Changing a minibinder against a Hyphomicrobium bacteriophage protein

The target was a bacteriophage protein from Hyphomicrobium: MAIYATSQSLPGGKTKGPGASTQEVVIPFIVAVSTAMIDNANDEVGLAWVPKGFMPTGIVFNTTDMDSSTGLLWDVGDDGDEDRLIAAFSGQAAGTSQTLRDVGLLYKYTARTLIKAYVNTAATTGVAGTLKGVLKGIVDEDYDTTPLVAA

The starting minibinder had this sequence: YNFDPDVDIFIREKIERKRAFYALFLAKRAAAGDDSDAAVDAFIEDEAEYIARRVRNRFPEYADDDDGEFSPEVMEAIARRAKRLIREILRELQ

Predicted structure:
Amino acid sequence: MAIYATSQSLPGGKTKGPGASTQEVVIPFIVAVSTAMIDNANDEVGLAWVPKGFMPTGIVFNTTDMDSSTGLLWDVGDDGDEDRLIAAFSGQAAGTSQTLRDVGLLYKYTARTLIKAYVNTAATTGVAGTLKGVLKGIVDEDYDTTPLVAA
Amino acid sequence: YNFDPDVDIFIREKIERKRAFYALFLAKRAAAGDDSDAAVDAFIEDEAEYIARRVRNRFPEYADDDDGEFSPEVMEAIARRAKRLIREILRELQ
Repeated sequence: MAIYATSQSLPGGKTKGPGASTQEVVIPFIVAVSTAMIDNANDEVGLAWVPKGFMPTGIVFNTTDMDSSTGLLWDVGDDGDEDRLIAAFSGQAAGTSQTLRDVGLLYKYTARTLIKAYVNTAATTGVAGTLKGVLKGIVDEDYDTTPLVAA
Repeated sequence: YNFDPDVDIFIREKIERKRAFYALFLAKRAAAGDDSDAAVDAFIEDEAEYIARRVRNRFPEYADDDDGEFSPEVMEAIARRAKRLIREILRELQ
């Protein structure tokens, strides 16, 4: 059995990496969605601004049933990657996702950024509803997200 | 037009993430008995416009400094690349 260690996990390793933050922020959002917002694919619904240096650690994303037929899918992310946080979550029934997508975990925003819900697939029979949840993350402009390499 | 190769990778990634939407579009058209080429062309035009907006947001270095928009030449070049890939995906789904 081999244990591979980095500068942070060696026996003499330091608990804190360069620039790491210990404070988590929680940014809630509640957004009313009209049928006009979900009738066309590629429309965008703003959720919340995250500060420069924000690195997601979790998300809660809840939607009401906004498509009484089939079709509506939500992506959650930003203008650089519209499904960075959540990909193709169904808006066809009331539900909650708490699964942060792997590419979004500890992704570092280099500027103040609006996190949005994007209509991946339009509703077939749209019903007005609500998007709500929280964005969770660490804010540290100086944290180096380059993977540490085992020695 | 001569773009960084990452532009083509980005365009393909965005189109691939929309396969479910394209499949739904085709299914709805089939269920309605619509075999119109014009409806498919309009769909491709709308999706190419979406892709071009994503490219502009990701690669703002190709936009004009004074209004932040793509010139007609840049827009046409991106749209042409996007339309080709969208048509390819639509053929695969049929």

Every structure and effect on binding below is a computed prediction, not a measured result.

Against the target, K18L/N57Y made for a worse predicted binder. The changes replaced polar side chains in the binder's first and second helices with more hydrophobic ones. Neither this design nor the starting one docked reliably, so no contact could explain the drop.

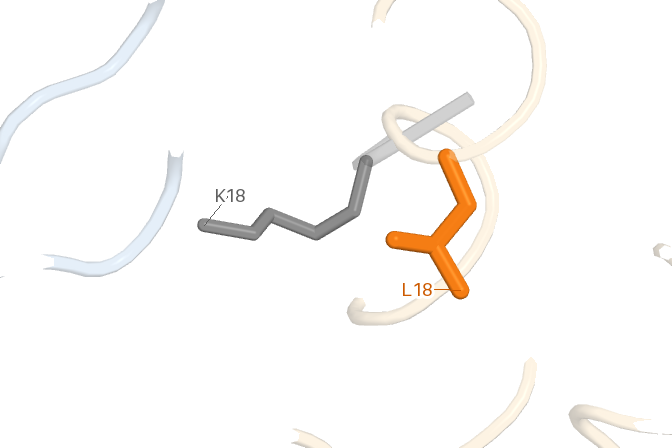
K18L, with the old binder overlaid on the new pose and no target residue near enough to draw (old side chains are gray, new ones orange and target residues blue in the close-ups). Each close-up shows one of several predicted models, with close polar atoms joined by dashes; the description keeps to bonds found in a majority of the models.

When introduced into the starting binder, Y50F impaired predicted binding. It removed a hydroxyl from helix 2, and the binder's placement remained uncertain.

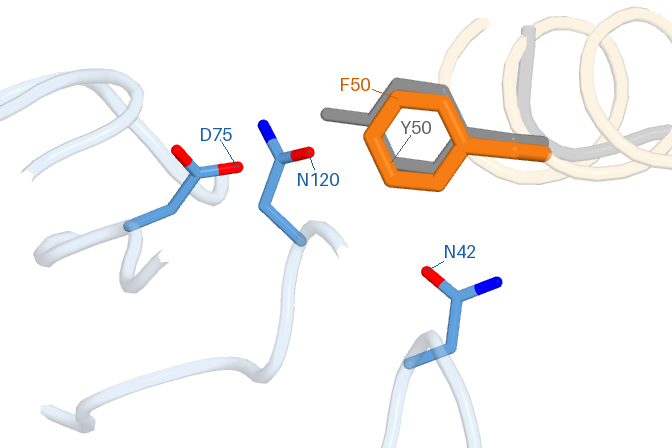
Y50F with target N42, D75 and N120, the old binder overlaid on the new pose.

The K14N/R53E variant was predicted to reduce affinity. Both changes made the binder more negative, which might suit an acidic target poorly, but there was no dependable pose to check this against.

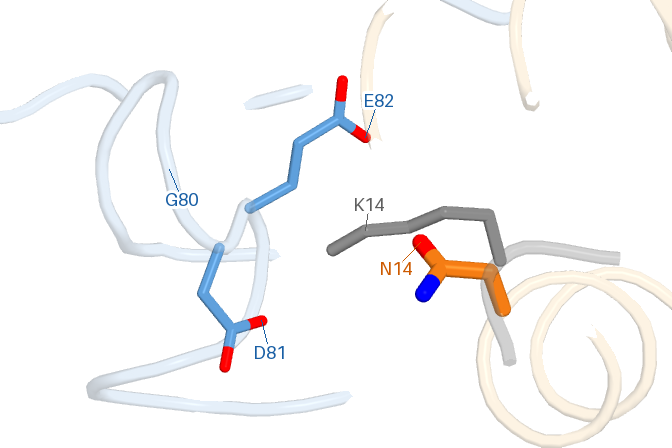
K14N with target G80, D81 and E82.

Relative to the parent sequence, still the starting one, R17Y made the modelled interaction weaker. An aromatic ring replaced a positive charge in helix 1, again without a settled binding mode.

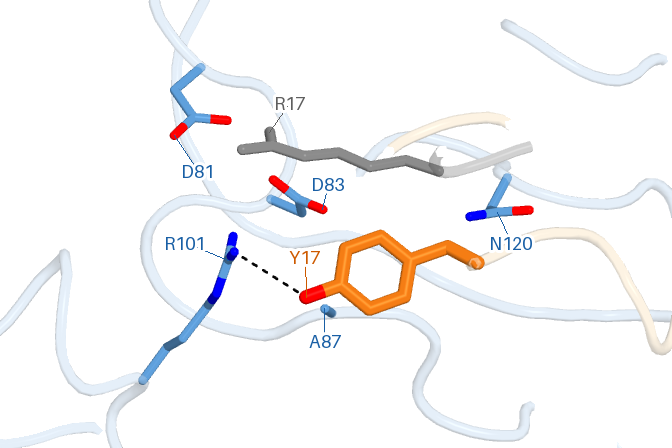
R17Y with target D81, D83, A87, R101 and N120.

For F21V/Y50D, the predicted effect was unfavorable. Exchanging aromatic residues in helices 1 and 2 for smaller ones left the docking unresolved, and neither change could be judged separately.

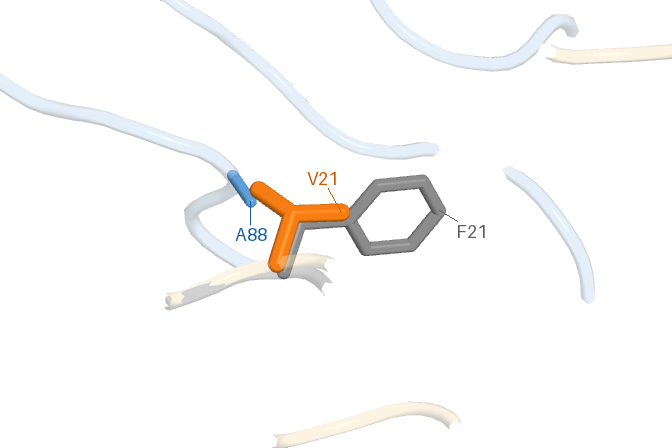
F21V with target A88, the old binder overlaid on the new pose.

F21S made for a far better predicted binder, and a well-defined complex appeared. The new serine in helix 1 packed against target T121 and hydrogen bonded to the backbone of target N120, while its own backbone bonded to T121. A small polar side chain probably let the helix lie close to this strand, where phenylalanine would have been too bulky. This design became the parent sequence.

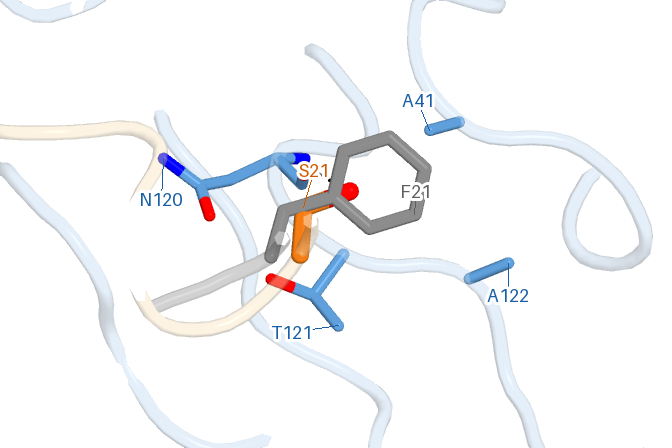
F21S with target A41, N120, T121 and A122.

Introducing F10L/K18E severely impaired predicted binding, and the defined pose was lost. In helix 1, binder F10 had only grazed target G80, whereas K18 had hydrogen bonded to target N42 and the N120 backbone. Glutamate cannot donate those bonds as lysine does, making K18E the likelier cause, although the changes were not separated.

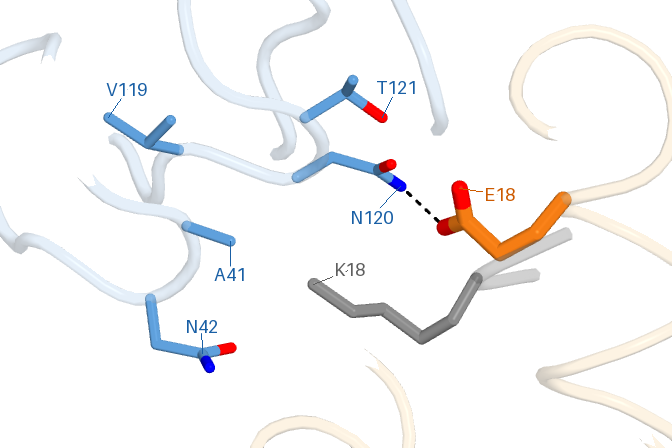
K18E with target A41, N42, V119, N120 and T121.

The S21Q variant was predicted to reduce affinity sharply. Glutamine packed against target A41 and T121 and kept the backbone bond to T121, but the bond to the N120 backbone disappeared, as did binder L24's packing on T121. Polarity alone was evidently not enough. With phenylalanine and glutamine both faring poorly, the position seemed to need a short side chain.

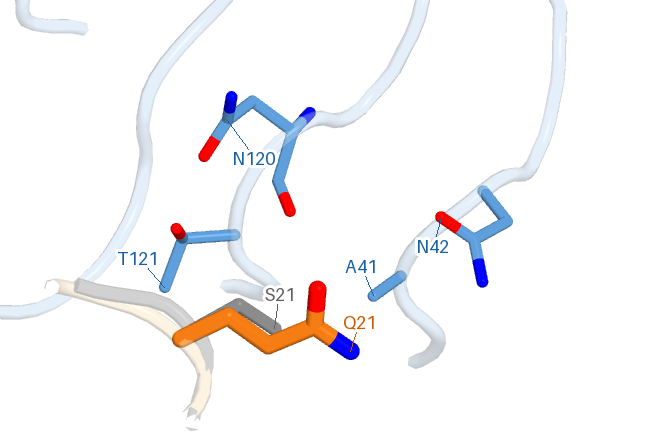
S21Q with target A41, N42, N120 and T121.

Relative to the parent sequence, R53K/R81A made the modelled interaction stronger. Binder R53 in helix 2 had made no lasting contact, but lysine there formed a salt bridge with target E44. Binder position 81, in helix 3, had no stable contact before or after. The new bridge plausibly outweighed the loss of a hydrogen bond between binder Y50 and target E82, though R81A may also have contributed. Both changes were carried forward.

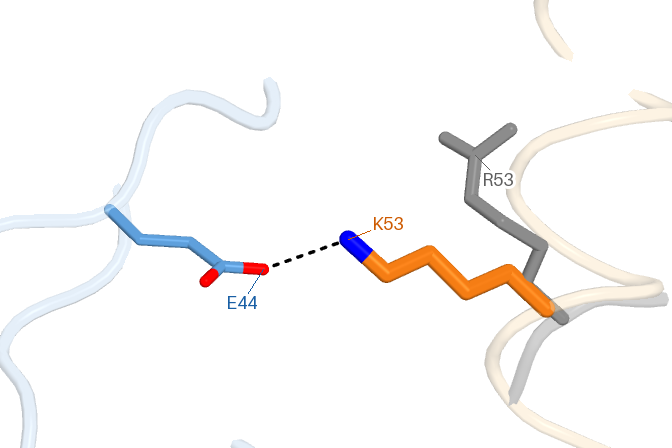
R53K with target E44.

For Y50F, now in a docked binder, the prediction was strongly unfavorable. Phenylalanine still packed on target N42 and added packing on E82, but binder R54 went from a salt bridge with E82 to simply packing against it. The tyrosine may have helped arrange this polar patch, even without a steady hydrogen bond of its own.

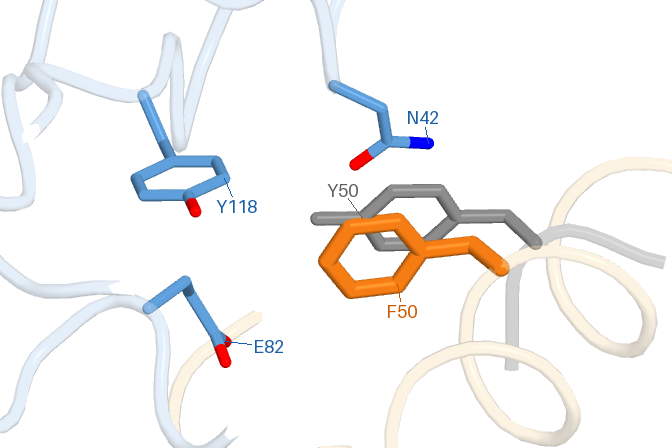
Y50F with target N42, E82 and Y118.

Y50S made for a far worse predicted binder. Serine kept the packing on target N42 and added a hydrogen bond to it. Binder K28 gained packing on target T124 and binder R54 on target Y118, yet R54 lost its bond to the backbone of target D79. Neither a ring alone nor a hydroxyl alone replaced tyrosine, perhaps because both were needed to keep R54 in place.

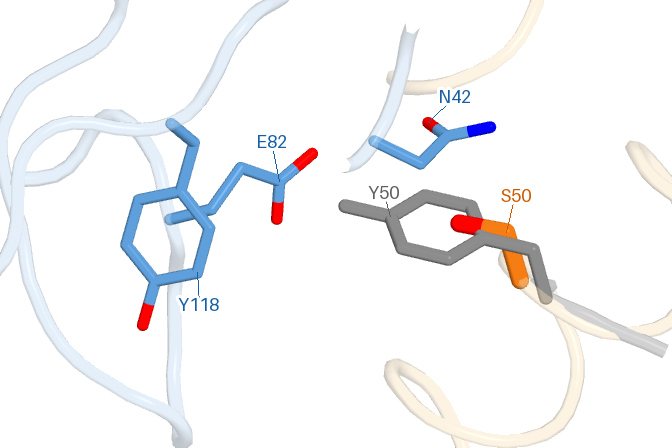
Y50S with target N42, E82 and Y118.

When introduced into the parent sequence, L24F greatly impaired predicted binding. Leucine in helix 1 had rested on target T121, and phenylalanine extended this to T70, G71 and T124. Binder Y50 even regained its bond to target E82. These gains did not explain the result, though the larger ring may have been an awkward fit.

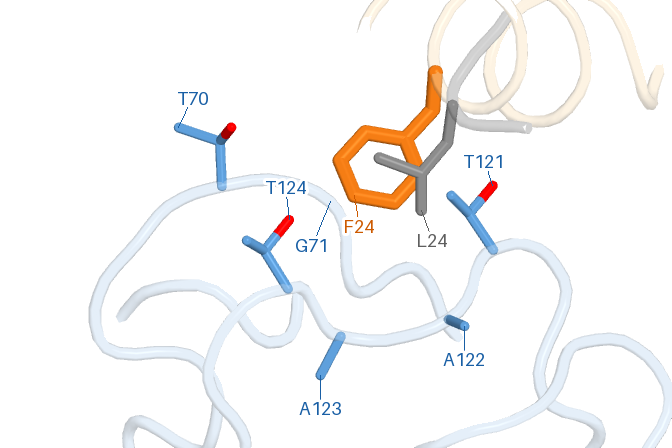
L24F with target T70, G71, T121, A122, A123 and T124.

The Y50I/R54H variant was predicted to reduce affinity greatly, and it no longer docked reliably. Binder Y50 had packed on target N42, while R54 had formed salt bridges with target E44, D79 and E82 and bonded to the D79 backbone. Histidine, shorter and mostly uncharged, was unlikely to span that acidic cluster. Losing the tyrosine had already proved costly, however, so either change could have been responsible.

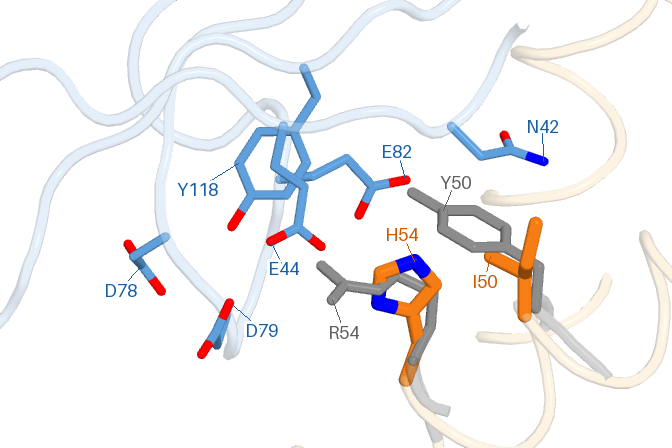
Y50I/R54H with target N42, E44, D78, D79, E82 and Y118, the variant overlaid on the earlier pose.

Relative to the parent sequence, K28R/R54E made the modelled interaction much weaker, again with no trustworthy pose. Binder K28 in helix 1 had only brushed target A123, and arginine preserved its charge. R54E put a negative charge where the target's acidic residues had met a positive one, so repulsion was the likely explanation, though this change was not tested alone.

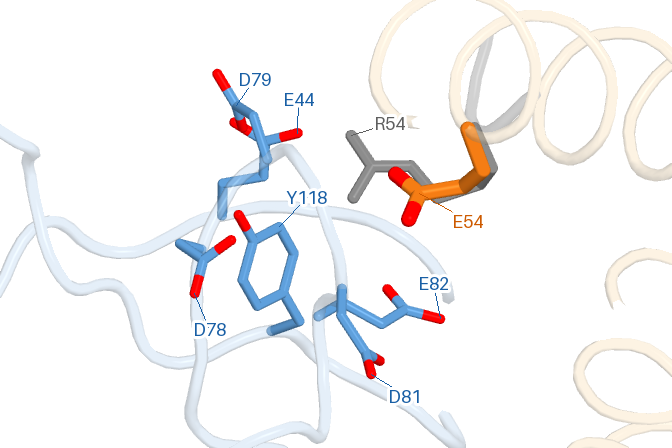
R54E with target E44, D78, D79, D81, E82 and Y118.

For A20Y, the predicted effect was about neutral. Alanine in helix 1 had just reached target L73 and T121, while tyrosine packed on both and on G71. Binder L24 shifted from target T121 to G71, and binder K28 gained packing and a hydrogen bond with target T124, but binder S21 lost its backbone bond to T121. Gains and losses apparently cancelled, and the change was not kept.

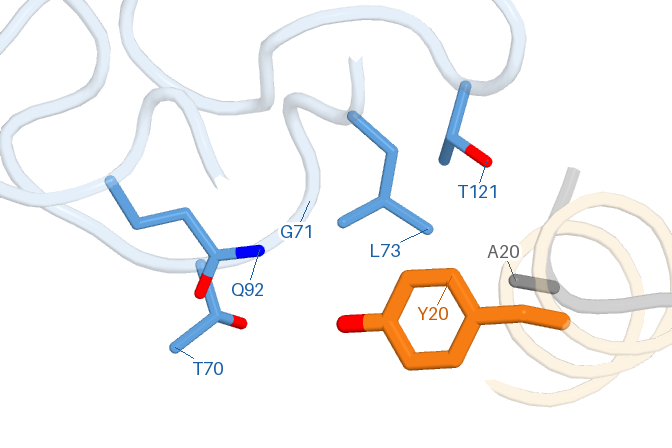
A20Y with target T70, G71, L73, Q92 and T121.

F10L/E16D made for a better predicted binder. Both changes lay in helix 1, where leucine gave up F10's faint contact with target G80 and position 16 had no steady contact in either form. The gains came in helix 2, where binder R58 formed a salt bridge with target D81 and R54 packed on target E82. The benefit was presumably indirect and could not be assigned to either change. Both were carried forward, and the tolerance of leucine here pointed further to K18E as the trouble in F10L/K18E.

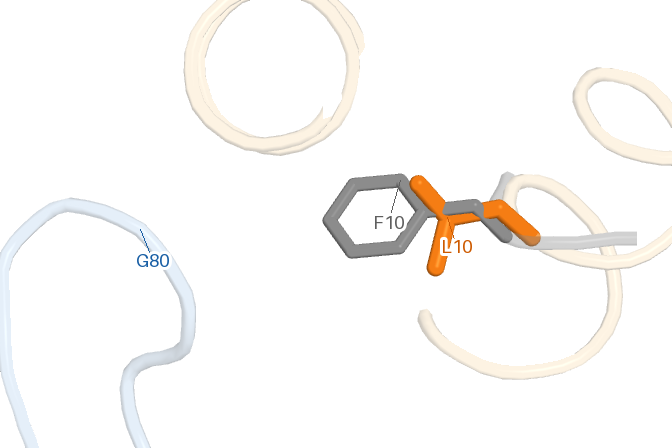
F10L with target G80.

Introduced into this new parent sequence, Y50F again severely impaired predicted binding. As before, phenylalanine packed on target N42 and E82, but this time binder K53 lost its salt bridge with target E44. Each replacement of Y50 that still docked had disturbed a neighboring basic residue, suggesting that tyrosine supported the charged contacts around it.

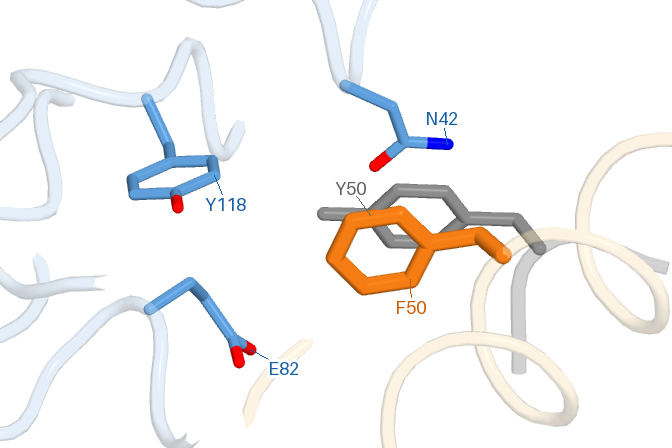
Y50F with target N42, E82 and Y118.

The best design overall carried F10L/E16D/F21S/R53K/R81A, had a confidently modelled interface and was predicted to bind far better than the start: YNFDPDVDILIREKIDRKRASYALFLAKRAAAGDDSDAAVDAFIEDEAEYIAKRVRNRFPEYADDDDGEFSPEVMEAIARAAKRLIREILRELQ

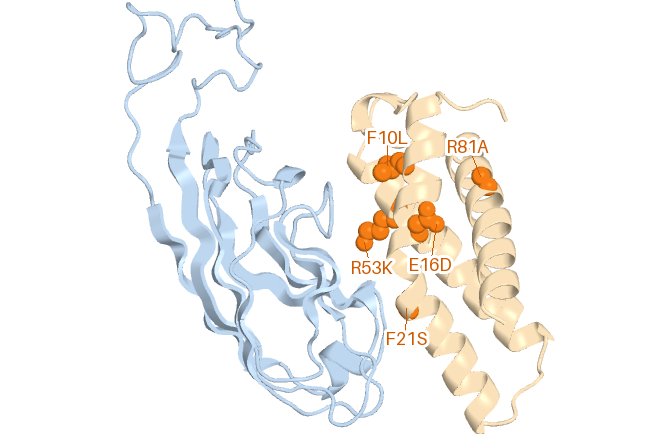
The final complex, with the target pale blue, the binder pale orange and side chains that differ from the start as orange spheres.

The predictions favored a binder that met the target's acidic residues with long, positive side chains. In the best design, binder K14 paired with target D81, E82 and D83, and binder R17 with D83, despite lying near the target's positive R101. From helix 2, K53 paired with target E44, R54 with E82 and R58 with D81, while R54 and N57 hydrogen bonded to the target's D79 backbone.

Along the target's N120 and T121, the predictions favored a close, polar fit. That meant a small serine at binder position 21, a donor such as K18 reaching target N42 and the N120 backbone, and a modest leucine at 24 resting on T121. Binder K28 packed on target T124, E47 bonded to target N42, and position 50 beside N42 preferred tyrosine to every alternative tried.

The changes to avoid, by these predictions, were bulkier side chains at binder positions 21 and 24, any replacement of Y50, and probably negative charge at 18, 53 or 54, though those were seen only in paired changes. Extra packing did not by itself improve predicted binding, and keeping the hydrogen bonds and salt bridges in place appeared to matter more.